# Mutating a minibinder against a DUF427 domain-containing protein

The target was a DUF427 domain-containing protein from Rhodospirillales.

Target sequence: MGNTNSNSGPGYAKHPDHKVIVERHPGRHRIVINGEVVADSSDTLLMNESGYERVHYFPCKDVRMDMMPSNTHHTFCPFKGEASYWDFDASGGLVENAAWGYLEPFDEVSELKGFVAFDTEKIDEIIFG

Starting binder sequence: GSEMTVEERTLPDGSTETTIRFRGTLRVRRADGTVTDNRVNLSLRYTSDDPDADLDLELDPPLRLSPHTQQLLRDLKEFPEHYTSPEDIRSILQ

A model of the two together, with the target as the first chain:
């Protein structure tokens, strides 16, 4: 009885009008870090969250996770859940927390499970097309 | 190392004011291989009766904060009870 089937985010009670809309985003998208294509997908999601910029999420199957060691950093989002983080292991050194994802997202955004997003201040570019 | 304190006091109107202070060093490694150490001073003050918290963040030298980091800071302001250790605070800025 301690951990029930409900995994609802606590933020929605405090902010009932807060919305997190996750939709499939058509088209091909690529992420480049240090001149390397680290993600290349036509199966991305676009997340639109109240008060924030839109975020592209990439399915892990289309991400070079072999170049992205996990780490022990975690942060909490009251609407999405606990974020886990990955570094990018660049030839010039480690780029810390280059990507994040929700391993056990709250029910309201269950679609994000199995996807990661990239910190736009730590990548070279997002390529569209 | 980093340091965090949490202080509470009762205000004249009976509400409780909480002040969280975090001080530390953030080591940033850039894609070109350069490394900087940035001193971090963060304070958050909120009361039990006011949903808005005051967040003050100083970074020396300055850093540009990503939209993701800006969201994490807003989450800290709105749900400070989820950030109970220095590592929780440091993770927001990394």

All structures here were computed, and every effect on binding is a prediction drawn from the modelled interface, not a measurement.

## The binder's first helix

The first mutant, with tryptophan in place of the binder's Asp75, was computed to be favorable. The aspartate had touched only the target's Pro78, whereas the indole also reached His18, Tyr52, Cys77 and Phe79. This largely aromatic, nonpolar patch probably suited a broad ring better than a small carboxylate, which is costly to strip of water. The mutant became the template, the design on which later mutations were made and against which they were judged.

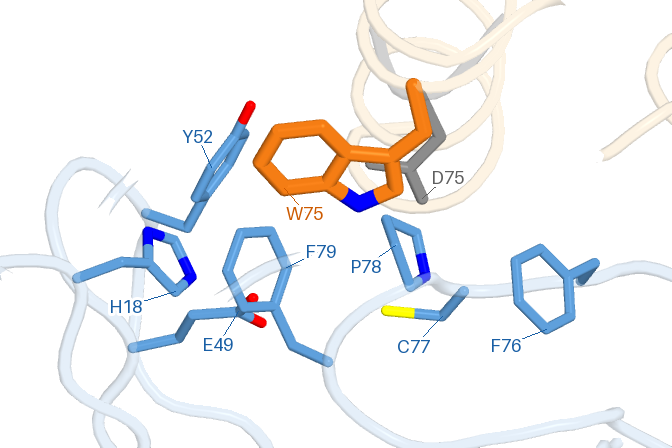
Tryptophan (orange) in place of the binder's Asp75 (gray), with target residues in blue, including His18, Tyr52, Cys77, Pro78 and Phe79. Throughout, dashed lines are the polar contacts of just the one model drawn; the discussion ignores those that don't recur across predictions.

Aspartate in place of the binder's Glu78 was computed to be about neutral. Glutamate had hydrogen-bonded to the target's His15 and, through its backbone, to Lys14. The shorter acid kept only the backbone bond, suggesting that the bond to His15 was dispensable. The template kept its glutamate.

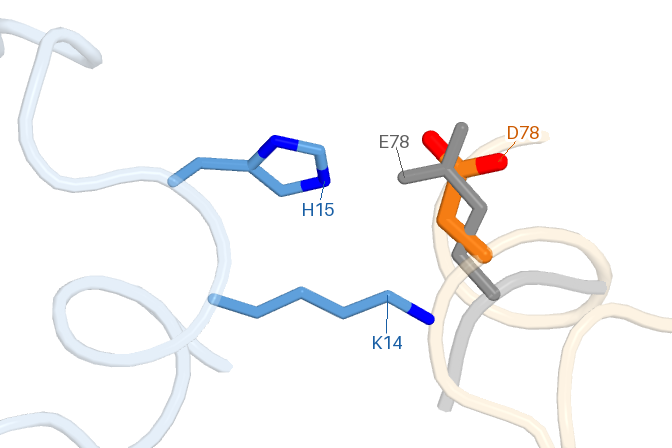
Aspartate in place of the binder's Glu78, beside the target's Lys14 and His15.

Histidine in place of Glu78 was computed to be unfavorable. Like aspartate, it retained the backbone bond to the target's Lys14 and lost the bond to His15, so the contacts did not distinguish the two. The likelier difference was the missing negative charge, which would have complemented the nearby lysine.

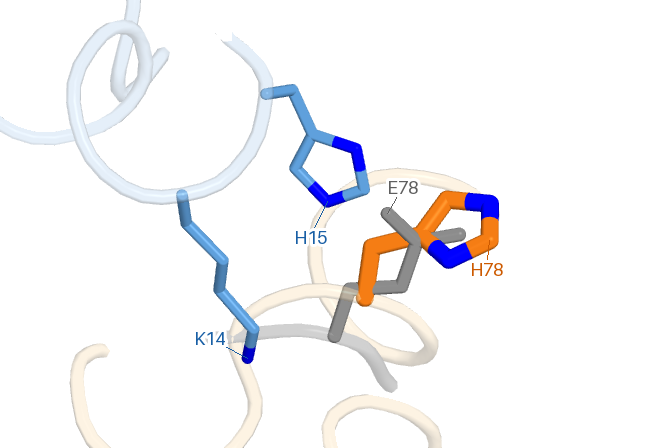
Histidine in place of the binder's Glu78, with the target's Lys14 and His15.

With asparagine in place of Glu78, the computed effect was strongly unfavorable. Again only the backbone bond to the target's Lys14 survived, and the binder's Arg74 also lost its hydrogen bond to the target's Tyr52. Asparagine is nearly the size of aspartate but uncharged, which strengthened the inference that this position needed an acid.

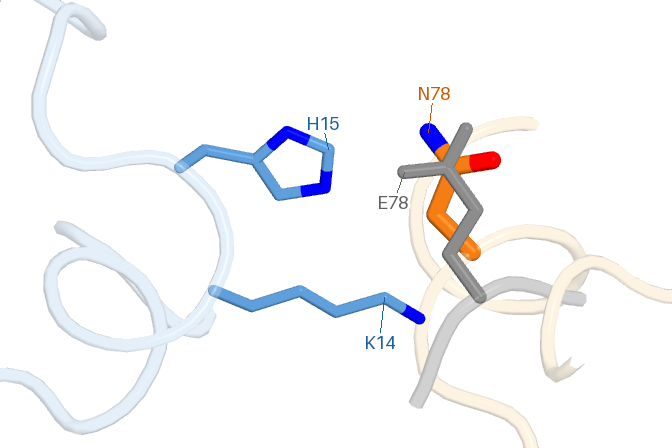
Asparagine in place of the binder's Glu78, next to the target's Lys14 and His15.

## The binder's loops at positions 32 and 83

Tyrosine in place of the binder's Asp32 was computed to be strongly unfavorable. The aspartate had made no consistent contact with the target, and the mutant could not be placed reliably in the complex, so the contacts offered no explanation. Aspartate often stabilizes turns, and the loop may have depended on it for its shape.

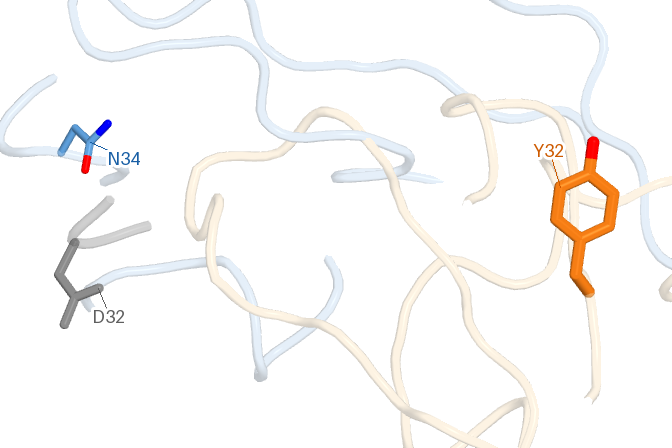
Tyrosine in place of the binder's Asp32, near the target's Asn34, with the mutant superimposed on the template's pose.

Leucine in place of the binder's Tyr83 was computed to be strongly favorable. Tyrosine had rested against the target's Phe76 and hydrogen-bonded to its backbone, while leucine made no lasting target contact. The binder's Phe79 also left the target's His15. The gains lay farther away: the binder's Arg29 met the target's Val95, and its Ser91 and Gln94 formed hydrogen bonds to the target's His73 and Glu96, respectively. Removing the ring perhaps let the binder seat better as a whole. This mutant, carrying Trp75 and Leu83, became the template.

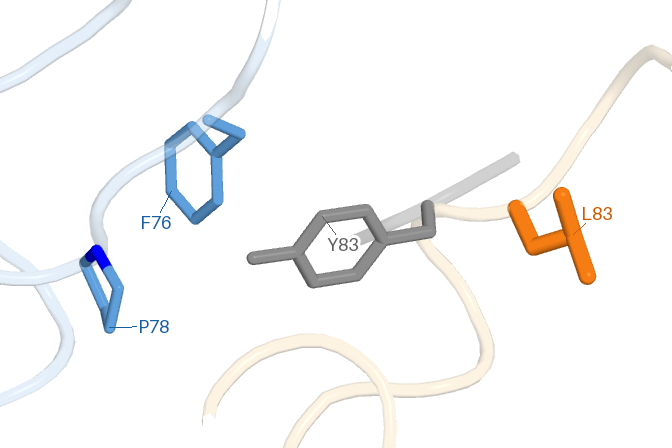
Leucine in place of the binder's Tyr83, with the target's Phe76 and Pro78.

## Around the target's Tyr85 and Glu121

For glutamate in place of the binder's His68, in the first helix, the prediction was strongly unfavorable. Histidine had hydrogen-bonded to the target's Tyr85 and lain against Trp100. Glutamate held neither, and the binder shifted. Its Arg29 came away from the target's Gly92, Gly93 and Val95, while its Phe79 found the target's Pro10 and its Glu87 and Asp88 found His74. The aromatic site presumably preferred a ring capable of hydrogen bonding to a charged acid.

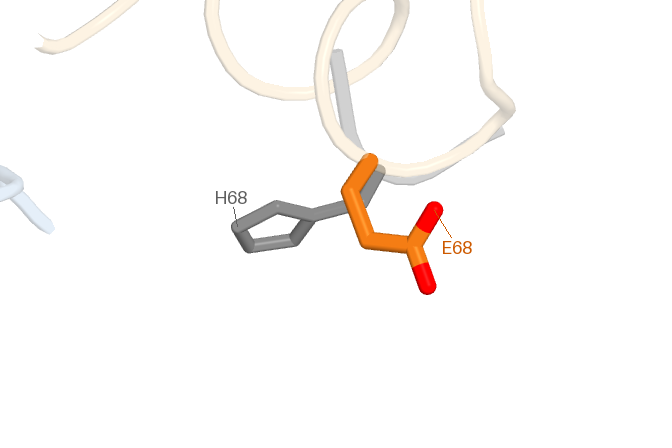
Glutamate in place of the binder's His68, with the template superimposed on the new pose and no target residue near enough to draw.

Glutamate in place of Arg64, in a binder loop, was also computed to be strongly unfavorable. Arginine had lain along the target's Glu121 and formed a salt bridge with it. Reversing the charge removed that contact and probably introduced repulsion. The binder's Arg29 again lost the target's Gly92, Gly93 and Val95, and its Phe79 again picked up Pro10.

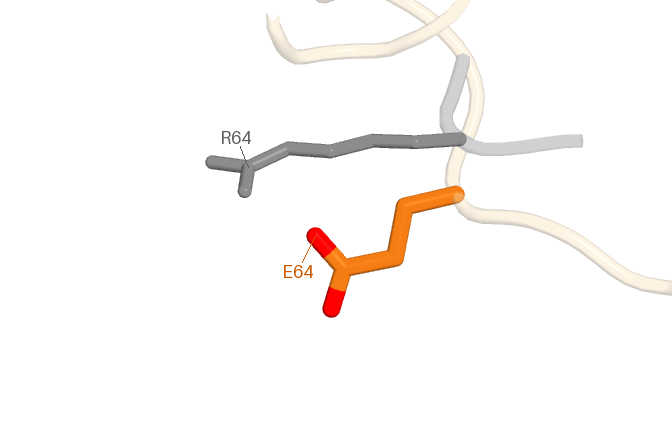
Glutamate in place of the binder's Arg64, with the template overlaid on the new pose and no target residue close enough to show.

## The binder's position 31 and C-terminus

A mutant with tyrosine in place of the binder's Ala31 was computed to be unfavorable. Alanine had nestled against the target's Lys122 and Ile123, and tyrosine extended this contact to Asp124. However, the binder's Arg29 drew away from the target's Val95, and its Gln94 no longer lay against Glu96. The bulky ring may have wedged the neighboring surfaces apart.

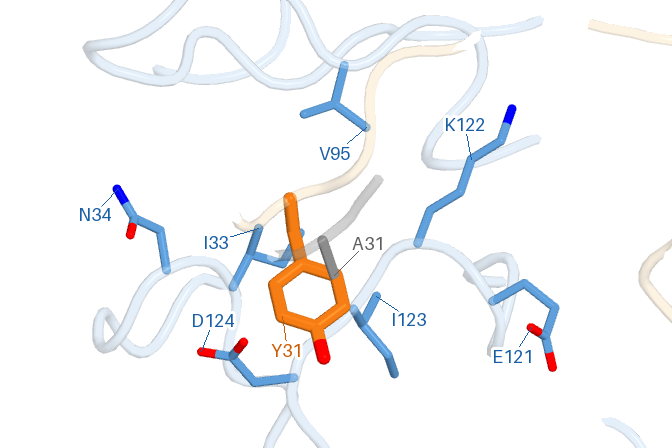
Tyrosine in place of the binder's Ala31, among target residues including Val95, Lys122, Ile123 and Asp124.

Glutamate in place of Gln94, the binder's C-terminal residue, gave a strongly unfavorable computed effect. Glutamine had touched the target's His73 and Glu96 and hydrogen-bonded to the latter. Glutamate lost these interactions and set a negative charge close to Glu96, although its backbone still bonded to the target's Lys122 and now also to Asn97. Exchanging a hydrogen-bond donor for a repelling charge was the likely cause.

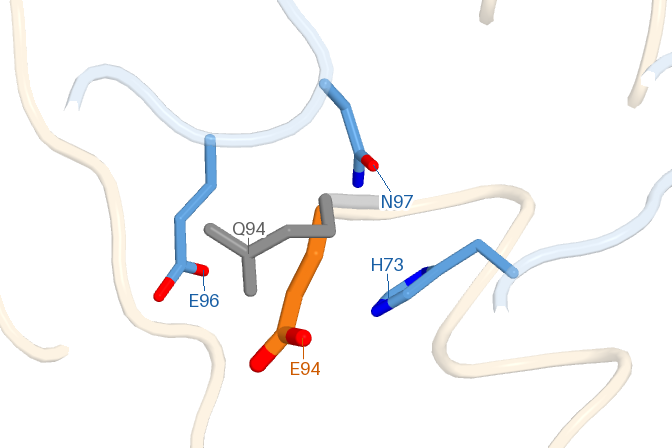
Glutamate in place of the binder's Gln94, with the target's His73, Glu96 and Asn97.

## Near the target's Thr75 and Glu96

Alanine in place of Leu72, in the binder's first helix, was computed to be strongly unfavorable. Leucine had leaned on the target's Thr75, but alanine no longer held that contact, and the binder moved. Its Phe79 gained the target's Pro10 and Phe76 and its Glu87 gained His74, while its Arg29 lost Gly92, Gly93 and Val95. A lone methyl group was apparently too small to support the helix here.

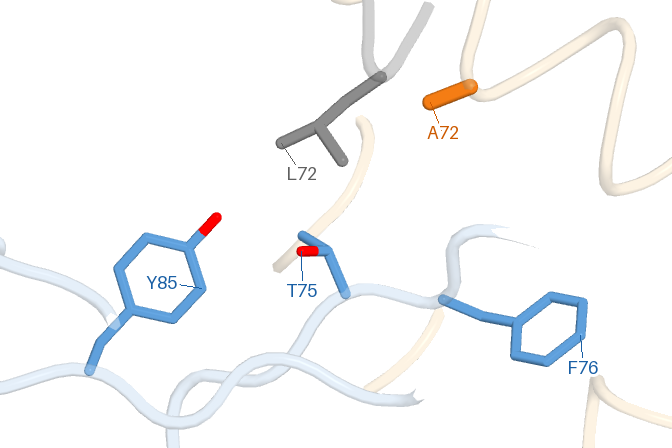
Alanine in place of the binder's Leu72, facing the target's Thr75, Phe76 and Tyr85.

The mutant with arginine in place of the binder's Gln94 was computed to be unfavorable. Arginine kept the contact with the target's His73 and the backbone bond to Lys122, and it replaced the hydrogen bond to Glu96 with a salt bridge. Meanwhile, the binder's Arg29 lost the target's Val95. Complementary charge was not enough, perhaps because the longer side chain fitted less well than the neutral amide.

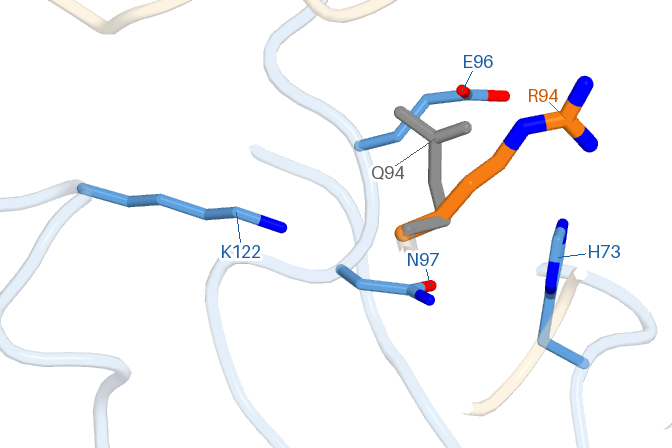
Arginine in place of the binder's Gln94, with the target's His73, Glu96, Asn97 and Lys122.

## Along the target's loop from Asp119 to Ile123

Asparagine in place of the binder's Ser66 was computed to be strongly unfavorable. Serine, in the loop leading into the first helix, had hydrogen-bonded to the target's Asp119 while fitting against Glu121. Asparagine kept the bond but lost the fit. The binder's Arg29 parted from the target's Gly92, Gly93 and Val95, and its Phe79 gained Pro10. The site seemed to need a donor as compact as a hydroxyl.

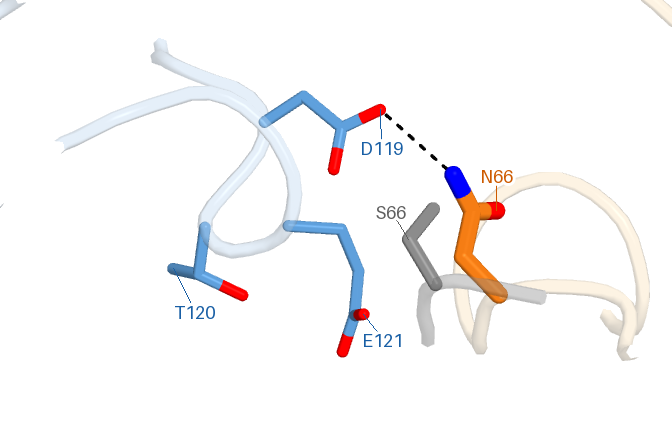
Asparagine in place of the binder's Ser66, beside the target's Asp119, Thr120 and Glu121.

With leucine in place of the binder's Ala31, the prediction was unfavorable. Leucine touched the target's Lys122 but gave up Ile123. Also lost were the contact of the binder's Arg29 with the target's Val95 and the hydrogen bonds from its Gln71 to Lys80 and from its Gln94 to Glu96. Since tyrosine had disturbed much the same neighbors, there was probably little room for more than alanine.

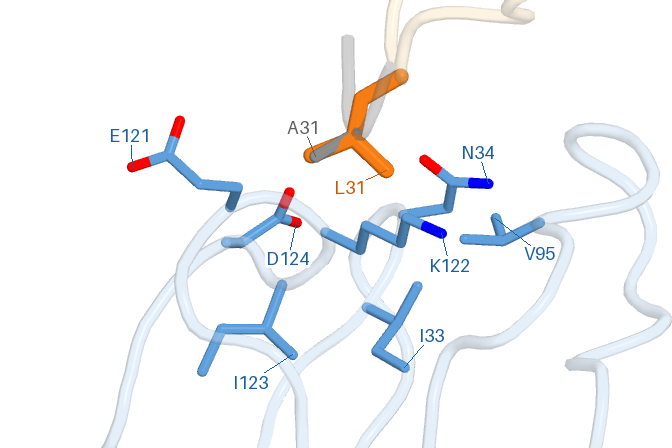
Leucine in place of the binder's Ala31, near target residues including Val95, Lys122 and Ile123.

Asparagine in place of the binder's Arg64 was computed to be unfavorable. The short amide only grazed the target's Glu121, with no salt bridge, and the binder's Gln94 no longer rested against the target's Glu96. The penalty was milder than with glutamate, as expected if removing an attraction cost less than turning it into a repulsion.

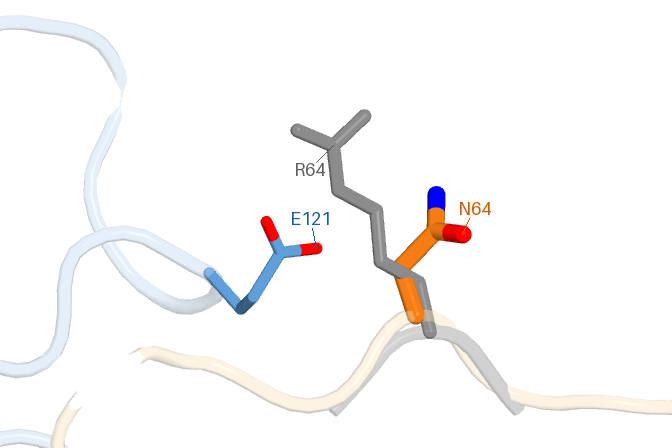
Asparagine in place of the binder's Arg64, opposite the target's Glu121.

## The binder's second strand and first helix

Methionine in place of Arg27, on the binder's second strand, left the computed binding essentially unchanged. Arginine had only brushed the target's Glu96, and methionine made no persistent contact. The position appeared peripheral, and the template retained arginine.

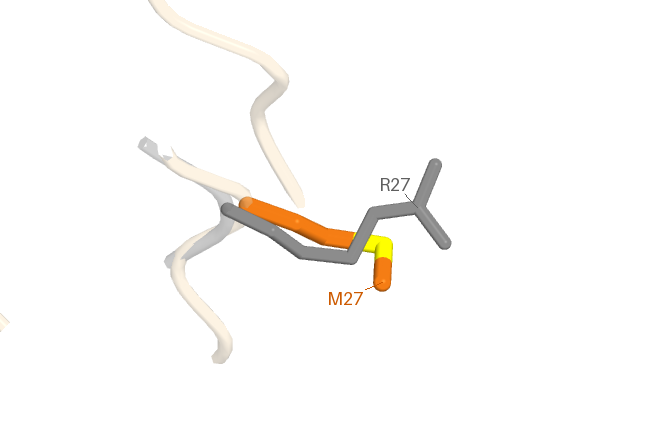
Methionine in place of the binder's Arg27, with no target residue near enough to draw.

Threonine in place of the binder's Leu72 was computed to be favorable. Like leucine, and unlike alanine, it stayed against the target's Thr75. The binder's His68 now also lay against the target's Tyr85, and its Phe79 against Pro10 and Phe76. Those Phe79 contacts had appeared with alanine too, so they could not explain the gain alone. Threonine may have let the helix settle closer while still supporting it. This mutant became the template.

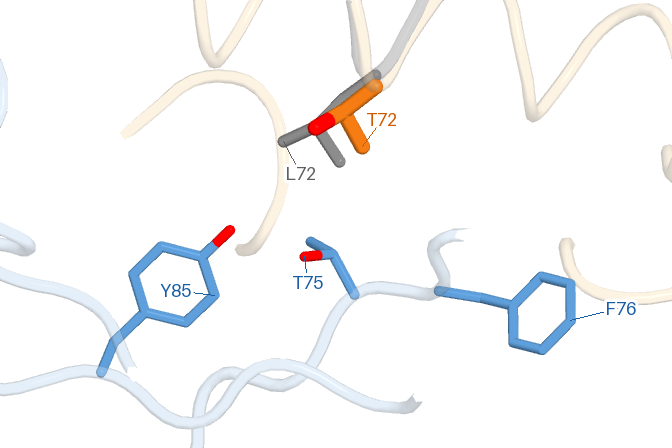
Threonine in place of the binder's Leu72, with the target's Thr75, Phe76 and Tyr85.

Asparagine in place of the binder's Trp75 was computed to be unfavorable. It lost the target's His18, Tyr52, Cys77 and Phe79 and touched only Pro78, just as the original aspartate had. That suggested tryptophan had helped by covering the patch, beyond simply removing a charge.

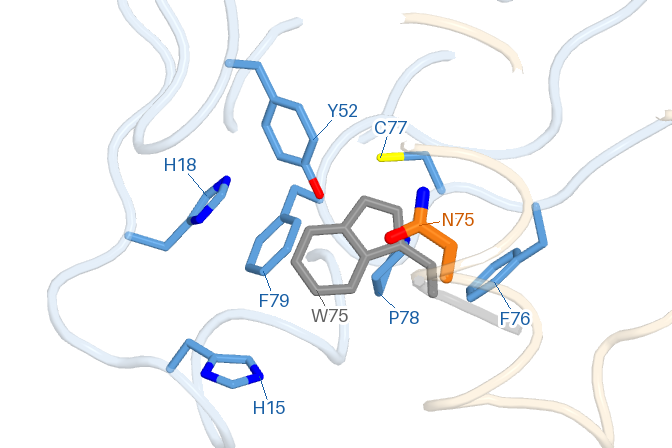
Asparagine in place of the binder's Trp75, with target residues including His18, Tyr52, Cys77, Pro78 and Phe79.

## What the target wants from a binder

The best design carried Thr72, Trp75 and Leu83. It was computed to be much more favorable than the starting binder, with a confidently modelled interface.

Final binder sequence: GSEMTVEERTLPDGSTETTIRFRGTLRVRRADGTVTDNRVNLSLRYTSDDPDADLDLELDPPLRLSPHTQQTLRWLKEFPEHLTSPEDIRSILQ

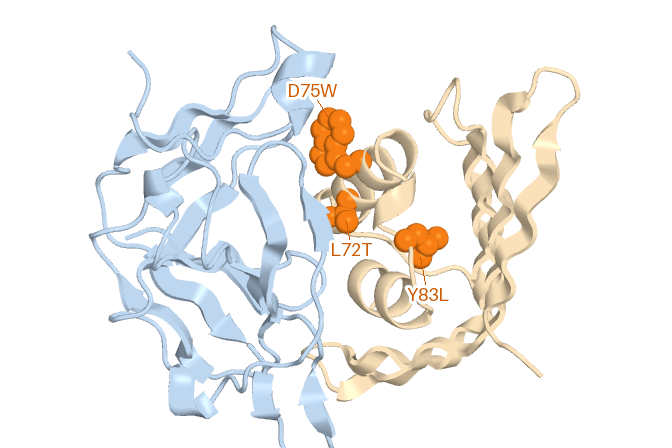
The whole final complex, with the target in pale blue, the binder in pale orange and the side chains that differ from the start as orange spheres.

In the binder's first helix, the predictions favored a large aromatic at 75, covering the target's His18, Tyr52 and Cys77 to Phe79. They favored histidine at 68, against the target's Tyr85 and Trp100, and an acid at 78, near Lys14 and His15. At 72, facing the target's Thr75, threonine did better than leucine, and alanine appeared too small.

Along the target's acidic loop, they favored the binder's Arg64 paired with Glu121 and its compact Ser66 bonded to Asp119. A small alanine suited binder position 31, beside the target's Ile123, and neutral glutamine suited position 94, beside His73 and Glu96. The binder's Arg29 was never mutated, but its hold on the target's Gly92, Gly93 and Val95 weakened in many unfavorable mutants, so it seemed worth preserving.

The predictions argued against acids at binder positions 64, 68 and 94, uncharged residues at 64 and 78, arginine at 94, added bulk at 31 or 66, and tyrosine at 32. At 83 they preferred leucine to tyrosine even though it gave up direct contact, so a side chain was best judged by how the whole interface fitted around it.